How does an antibody grip a surface where aromatic rings lie beside both acidic and basic side chains? It has to cover the rings, shielding them from water, without stranding a charge or pressing like charges together. That is the problem posed by this site on a cytochrome b5 heme-binding domain-containing protein from leotiomyceta, and our sequence may be just one domain of it.

The target: MSLIRMMIGVDGGKCYVAIKGKVYDVTGNKAYQPGGSYHVFAGKDASRALGKTSTKPEDVQADWSDLDDKEKGVLEDWVTFFSKRYNIVGVVEGATNLG

The starting antibody Fv: VH: QVQLVESGGGLIQPGGSLRLSCAASGFTFSDYFMSWVRQAPGKGLEWVSVISPLGLSDYADSVKGRFTISRDNSKNTLYLQMNSLRAEDTAVYYCARILRRSTVGGYWGQGTLVTVSS VL: QSALTQPPSASGSPGQSVTISCTGTSSDVGGLKYVSWYQQHPGKAPKLMIYEVSKRLSGVPDRFSGSKSGNTASLTVSGLQAEDEADYYCSSFVENSGTDVFGGGTKLTVL

Co-folded model of the target and the binder:
Amino acid sequence: MSLIRMMIGVDGGKCYVAIKGKVYDVTGNKAYQPGGSYHVFAGKDASRALGKTSTKPEDVQADWSDLDDKEKGVLEDWVTFFSKRYNIVGVVEGATNLG
Amino acid sequence: QVQLVESGGGLIQPGGSLRLSCAASGFTFSDYFMSWVRQAPGKGLEWVSVISPLGLSDYADSVKGRFTISRDNSKNTLYLQMNSLRAEDTAVYYCARILRRSTVGGYWGQGTLVTVSS
Amino acid sequence: QSALTQPPSASGSPGQSVTISCTGTSSDVGGLKYVSWYQQHPGKAPKLMIYEVSKRLSGVPDRFSGSKSGNTASLTVSGLQAEDEADYYCSSFVENSGTDVFGGGTKLTVL
């Protein structure tokens, strides 16, 4: 299990989501806890899924290179939304999707 | 063509509640961030709230805890539930679709008036 | 008080140029790349004119232009026409509050 994967469950630990290789602290937001609508993103890079406006587990991937121009714009809107609201706590080690 | 039509405004007493609706057409509603912006009579524009395509939201401090933004993507409808209304909430409320990388909204509805008065 | 400062009024004669300023801190204007400008005629909804500092929305005449220098964004209206008489608002994101804000607005009068 990667260091960025945190589940709000038995112990109420940290919850992180990565977008374009940057790790955001979403701890305290119940949407990412077990049973929440966005729990599928917890501890993972959600870049491709956010660009596709998808919560399907198969879309939760760091590689967003197959997004079209519209989907890339959606991903940038998500980066803006997260950047305004959550602290960046790191960068995924070895990330190739930063840019 | 993009259309946004607000409804649900009216006269309400302080402490009351109203639910505003915004019917969207002419675009794929589920792909876009949406916002509410208000304007008190004779005053400037004030951002109220934003909601993501997946339902994550944020609020101006002046309405946090009292207002709830939501969306139903299957009905192409944006909502604003307003509780514990105050006189200072009196305004025309606009529904807006955020243009990519704009901070507020690129396309706006005509607005719906909410008046909070005794 | 708005974190983005605009002059409350501006004026010019037909055919002249007018510049409306929007001044904030480095976290508002200078640090953010998403500054927008809105036009509002009396009784009407606001209309987006400029986004991302200088990009015109489709259908906006090229006599409307936007720029930024340091902590100040500017909207310039050249070749001023009577129909340009309106209120103009800038907007940006305020880092410390985590909210989007508008400037206080500028009433443009065409003389």

Every structure and binding effect here is a model's prediction, and none is an experimental finding. Numbering runs sequentially along each chain. Antibody residues are marked heavy-chain or light-chain, and the rest belong to the target.

At the start, heavy-chain Phe33 and the CDR-H2 loop cover an aromatic patch that includes the target's Tyr38, Trp78 and Phe81. Around it, antibody aspartates pair with Lys70, Lys84 and Arg85.

## Heavy-chain position 100

How would you describe the impact of heavy-chain R100K on binding? Negative, the model predicts. This CDR-H3 arginine lies against the target's Gly73, while the lysine variant cannot be placed with confidence. Both are positive, so arginine's flat, hydrogen-bonding tip may matter, though the contacts cannot confirm it.

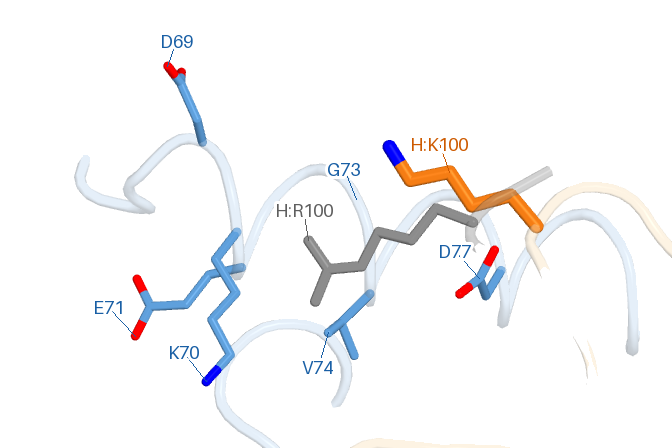
Heavy-chain R100K near target Asp69, Lys70, Gly73 and Asp77, with the old side chain gray, the new one orange and target residues blue. Only one of the repeated predictions is pictured each time, with dashes for its possible hydrogen bonds; the text goes by what most predictions agree on, which may be fewer bonds.

## Heavy-chain position 101

Does heavy-chain R101G outperform the running best at binding? Yes, it is predicted to. The CDR-H3 arginine makes a backbone hydrogen bond to Asp77, whereas glycine only grazes Thr80, and heavy-chain Gly55 loses its hydrogen bond to Tyr38. These losses do not explain a gain, but perhaps shedding a bulky side chain lets the loop settle. The edit is carried forward.

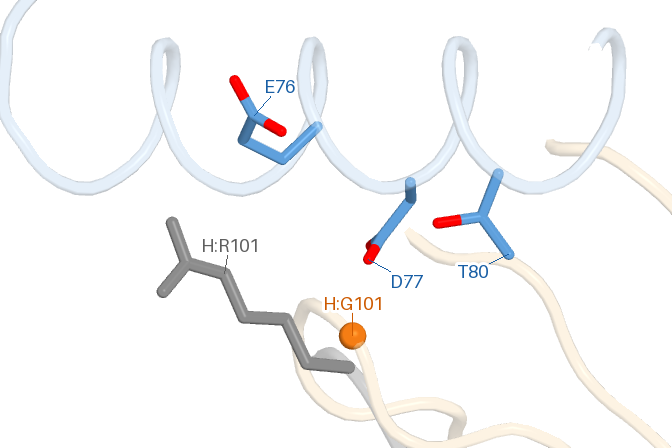
Heavy-chain R101G beside target Glu76, Asp77 and Thr80.

## Light-chain position 93

Does light-chain F93I leave binding intact? No, it impairs predicted binding. In CDR-L3, phenylalanine rests on Ser83 and Lys84, while isoleucine meets Arg85 instead. A broad ring probably covers lysine's hydrocarbon stem better than a short, branched side chain can.

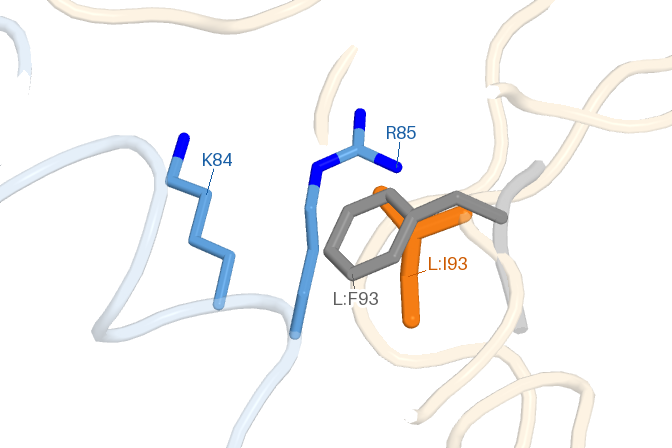
Light-chain F93I near target Lys84 and Arg85, with the old binder laid onto the new pose.

## Heavy-chain position 31

I'm curious: does heavy-chain D31G leave the target bound more firmly than the running best does? No, less firmly in the model. The CDR-H1 aspartate forms a salt bridge with Lys70 and touches Val74. Glycine keeps only a trace of the Val74 contact, and losing the charge pair is the likely cost.

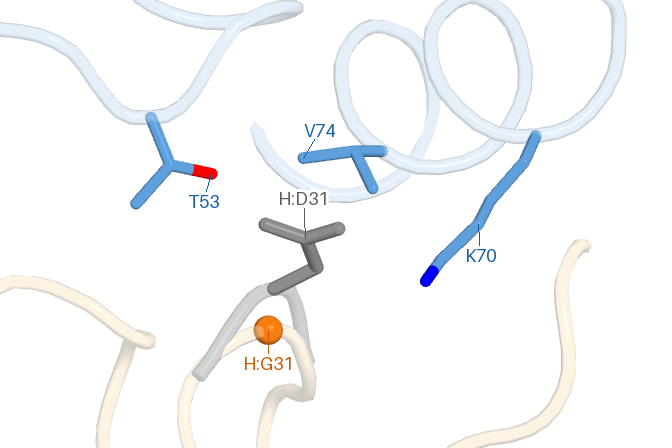
Heavy-chain D31G with target Thr53, Lys70 and Val74.

## Heavy-chain position 57

Is the heavy-chain S57K variant a stronger binder? No, it is expected to be weaker. The CDR-H2 serine has a backbone hydrogen bond to Arg85, but lysine finds no lasting partner. Gains elsewhere, including contacts from heavy-chain Thr103 and light-chain Tyr34 to Lys84, do not compensate. A positive charge may be unwelcome so near the target's arginine.

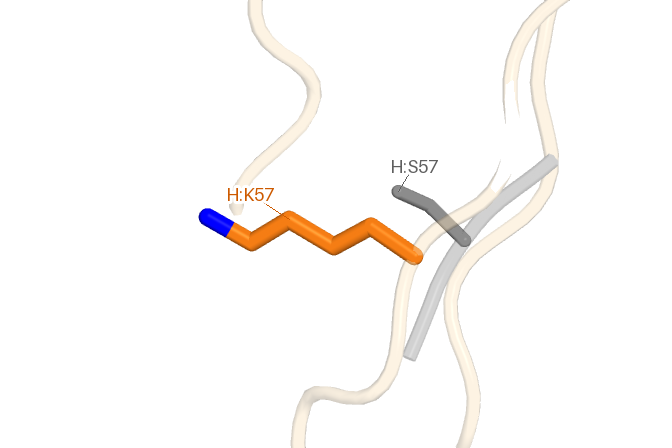
Heavy-chain S57K, with no target residue close enough to be drawn.

## Light-chain position 100

What impact would you expect light-chain D100Y to have on binding? A strongly negative one, by prediction. This CDR-L3 aspartate forms a salt bridge with Lys84, and with tyrosine the model finds no reliable arrangement. Removing the charge and adding bulk could each be responsible.

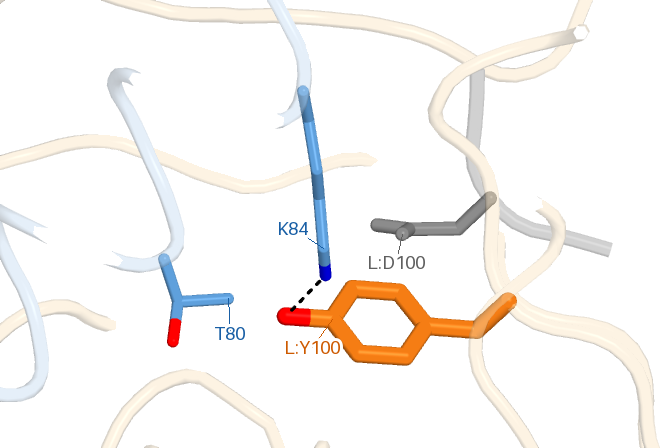
Light-chain D100Y near target Thr80 and Lys84.

## Light-chain position 93 again

Does light-chain F93E outperform the running best? No, its computed binding is weaker. Glutamate keeps phenylalanine's contact with Lys84 but gives up Ser83, and no salt bridge appears despite the opposite charges. Taken with isoleucine, this suggests that the position rewards a wide, flat surface more than charge or greasiness alone.

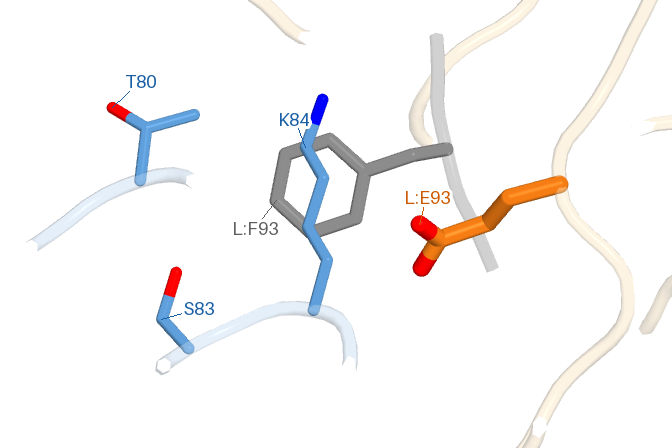
Light-chain F93E beside target Thr80, Ser83 and Lys84.

## Heavy-chain position 99

Does heavy-chain L99Y leave binding intact? Yes, and predicted binding improves. Leucine and tyrosine alike only brush Asp77, so the changes lie elsewhere. Heavy-chain Tyr32 now meets Lys70, and light-chain Lys33 forms a salt bridge with Glu76, although it also nears the like-charged Lys20. Heavy-chain Leu56 loses touch with the target's Tyr32.

The new CDR-H3 ring may act indirectly, by positioning neighbouring loops. It joins heavy-chain R101G in the running best.

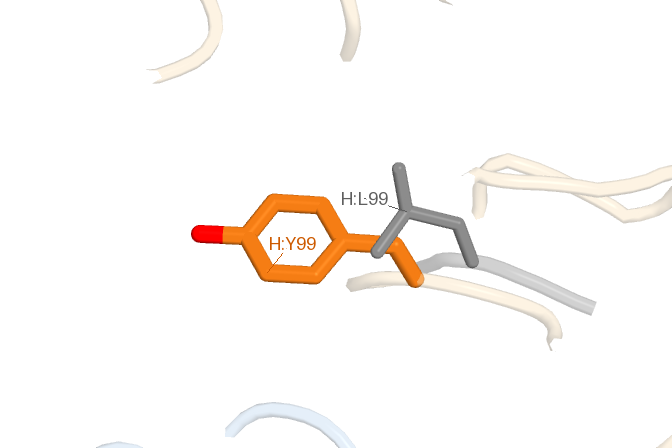
Heavy-chain L99Y, with no target residue near enough to be drawn.

## Light-chain position 34

Would you say light-chain Y34I holds the target more firmly than the running best does? No, less firmly, the model says. The CDR-L1 tyrosine hydrogen-bonds to Glu76 and lies against both it and Thr80. Isoleucine, lacking the reach and the hydroxyl, merely skims Thr80.

Heavy-chain Arg100 gains contact with Glu76, but light-chain Lys33 loses its salt bridge there. The backbone hydrogen bond that heavy-chain Gly101 now makes to Asp77 in the running best also goes.

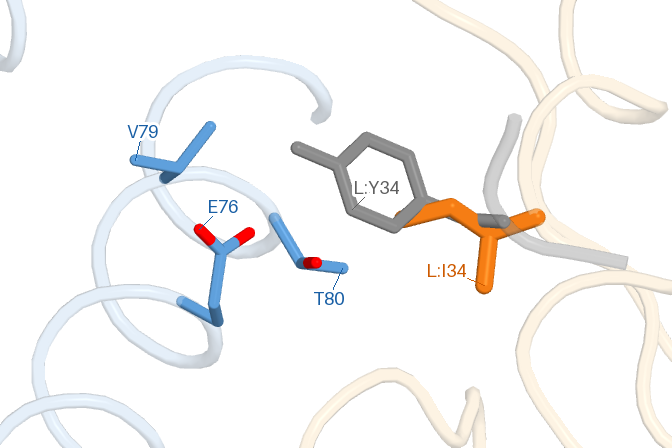
Light-chain Y34I with target Glu76, Val79 and Thr80.

## Heavy-chain position 99 again

Is the heavy-chain Y99M variant a stronger binder? No, it is modelled as weaker. Methionine grazes Asp77 just as tyrosine does, yet heavy-chain Gly101 loses its bond to Asp77 and light-chain Lys33 its pairing with Glu76. Since tyrosine beats both leucine and methionine, a rigid ring may support the surrounding loops better than an aliphatic chain.

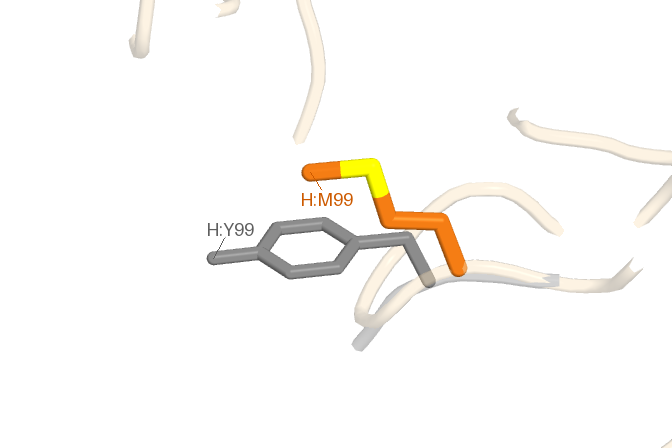
Heavy-chain Y99M, with no target residue within drawing range.

## Heavy-chain position 33

How would you describe the effect of heavy-chain F33H on binding? Sharply negative, according to the model. In CDR-H1, both rings touch Asp77, Trp78 and Phe81. Nearby contacts reshuffle, with heavy-chain Leu56 trading Trp78 for the target's Tyr32 and heavy-chain Leu54 leaving Thr53. Histidine is smaller and more polar, so it probably suits this aromatic patch poorly even with the same neighbours.

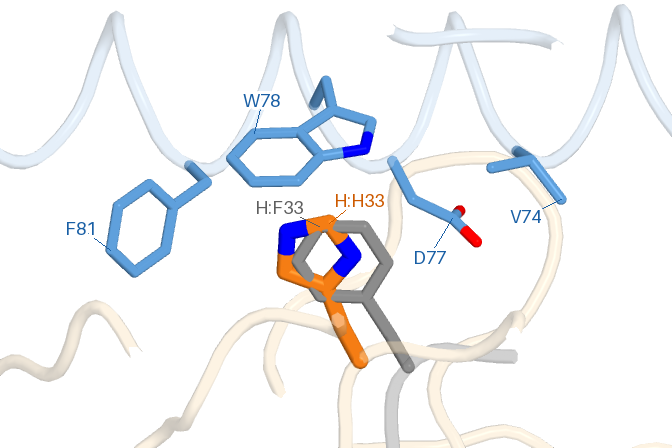
Heavy-chain F33H among target Val74, Asp77, Trp78 and Phe81.

## Light-chain position 34 again

Does light-chain Y34D bind better than the running best? No, it is predicted to fall far behind. Aspartate keeps none of tyrosine's hold on Glu76 and Thr80, and the pose shifts. As with isoleucine, the links from heavy-chain Gly101 to Asp77 and light-chain Lys33 to Glu76 vanish. Repulsion from Glu76 plausibly explains why an acid does more harm.

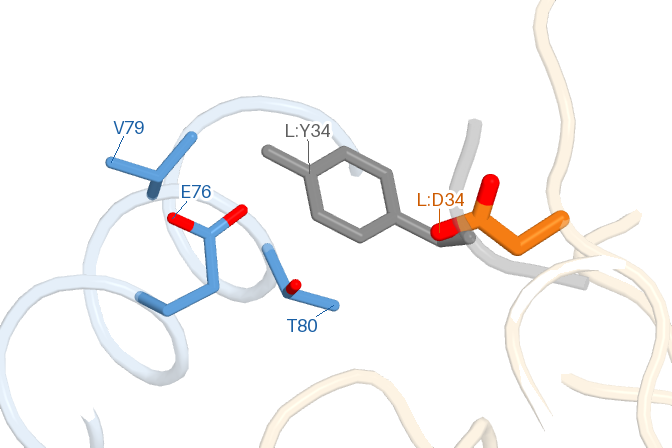
Light-chain Y34D near target Glu76, Val79 and Thr80.

## Heavy-chain position 54

Does heavy-chain L54N leave binding intact? No, computed binding suffers badly. The CDR-H2 leucine nestles among Tyr38, Thr53 and Trp78, with a backbone hydrogen bond to Tyr38. Asparagine only touches Tyr38, while heavy-chain Leu56 loses that ring and light-chain Asn96 loses a backbone bond to Ser83. The two side chains are similar in size, which points to polarity as the problem.

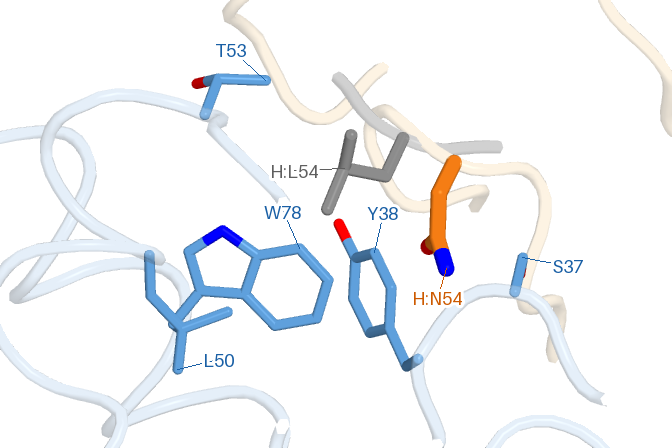
Heavy-chain L54N with target Tyr38, Leu50, Thr53 and Trp78.

## Heavy-chain position 98

I wonder, does heavy-chain I98T leave the target more firmly bound? No, a looser hold is predicted. This CDR-H3 isoleucine leans on Asp77, which the shorter threonine hardly reaches. Light-chain Lys33 also parts from Glu76, and light-chain Tyr34 from Thr80. Nonpolar bulk seems useful here, even beside an acid.

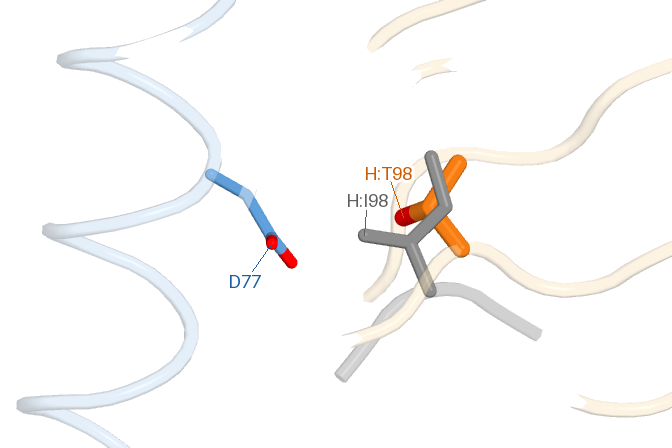
Heavy-chain I98T beside target Asp77.

## Heavy-chain position 56

Is the heavy-chain L56M variant a stronger binder? Yes, stronger in the model. Methionine touches Tyr38, Trp78 and Phe81, as leucine does, and neighbouring heavy-chain Ser57 regains a backbone hydrogen bond to Arg85. A flexible side chain with a polarizable sulfur may fit these rings more comfortably and let CDR-H2 settle. This edit enters the running best.

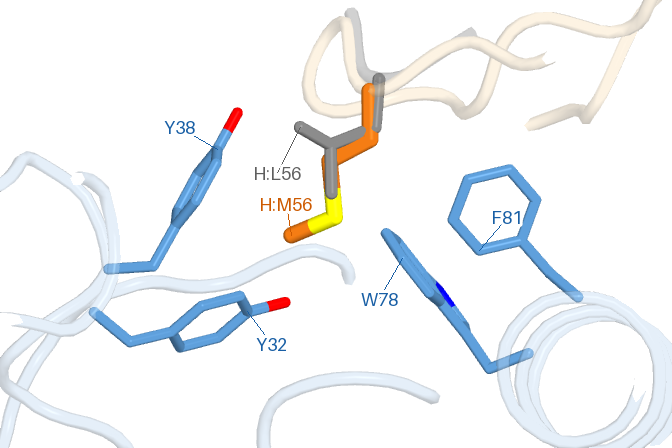
Heavy-chain L56M among target Tyr32, Tyr38, Trp78 and Phe81.

## Heavy-chain position 52

What impact does heavy-chain S52D have on binding? A negative one, the model predicts. The CDR-H2 serine sits against Trp78, and aspartate keeps that contact while also touching and hydrogen-bonding to Tyr38. Further hydrogen bonds appear nearby, but heavy-chain Tyr32, Val50 and Pro53 lose Lys70, Phe81 and Thr53, respectively. Burying a charge among rings may cost more than the new bonds repay.

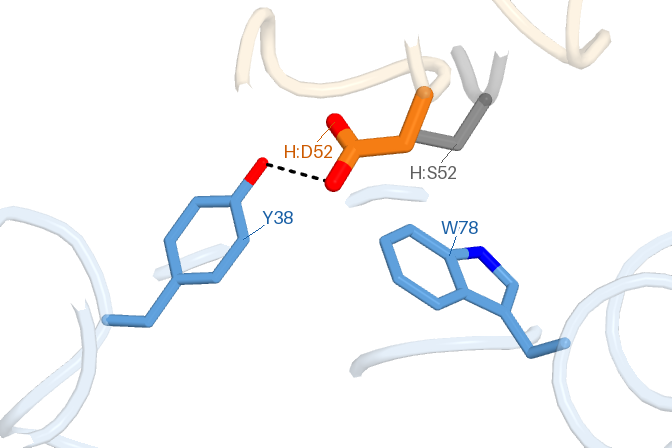
Heavy-chain S52D beside target Tyr38 and Trp78.

## What this target wants

The best design carries heavy-chain L56M/L99Y/R101G. Its predicted binding is far better than the start's, with moderate confidence in the modelled interface.

Its sequence: VH: QVQLVESGGGLIQPGGSLRLSCAASGFTFSDYFMSWVRQAPGKGLEWVSVISPLGMSDYADSVKGRFTISRDNSKNTLYLQMNSLRAEDTAVYYCARIYRGSTVGGYWGQGTLVTVSS VL: QSALTQPPSASGSPGQSVTISCTGTSSDVGGLKYVSWYQQHPGKAPKLMIYEVSKRLSGVPDRFSGSKSGNTASLTVSGLQAEDEADYYCSSFVENSGTDVFGGGTKLTVL

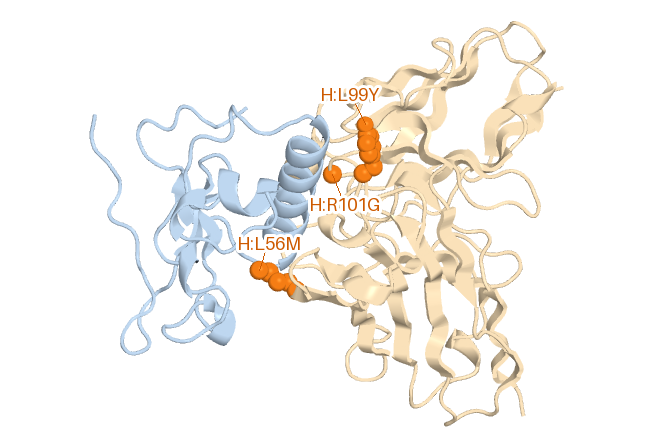
The final complex, with the target pale blue, the binder pale orange and side chains that differ from the start as orange spheres.

The predictions favor nonpolar cover over the target's Tyr38, Trp78 and Phe81: phenylalanine at heavy-chain 33, leucine at 54 and methionine at 56, with a small, neutral serine at 52. In CDR-H3 they favor heavy-chain Ile98 against Asp77, Tyr99 as apparent loop support, and Gly101. They also keep heavy-chain Arg100, which finally forms a salt bridge with Asp69.

Around this core, they favor light-chain Tyr34 for Glu76 and Thr80, light-chain Phe93 for Ser83 and Lys84, and heavy-chain Asp31 opposite Lys70. Aspartate is also strongly preferred to tyrosine at light-chain 100, although its salt bridge with Lys84 is not seen in the final model.

They disfavor polar or charged replacements in the aromatic patch, an acid facing Glu76, lysine at heavy-chain 57 near Arg85, and the loss of either of those light-chain rings.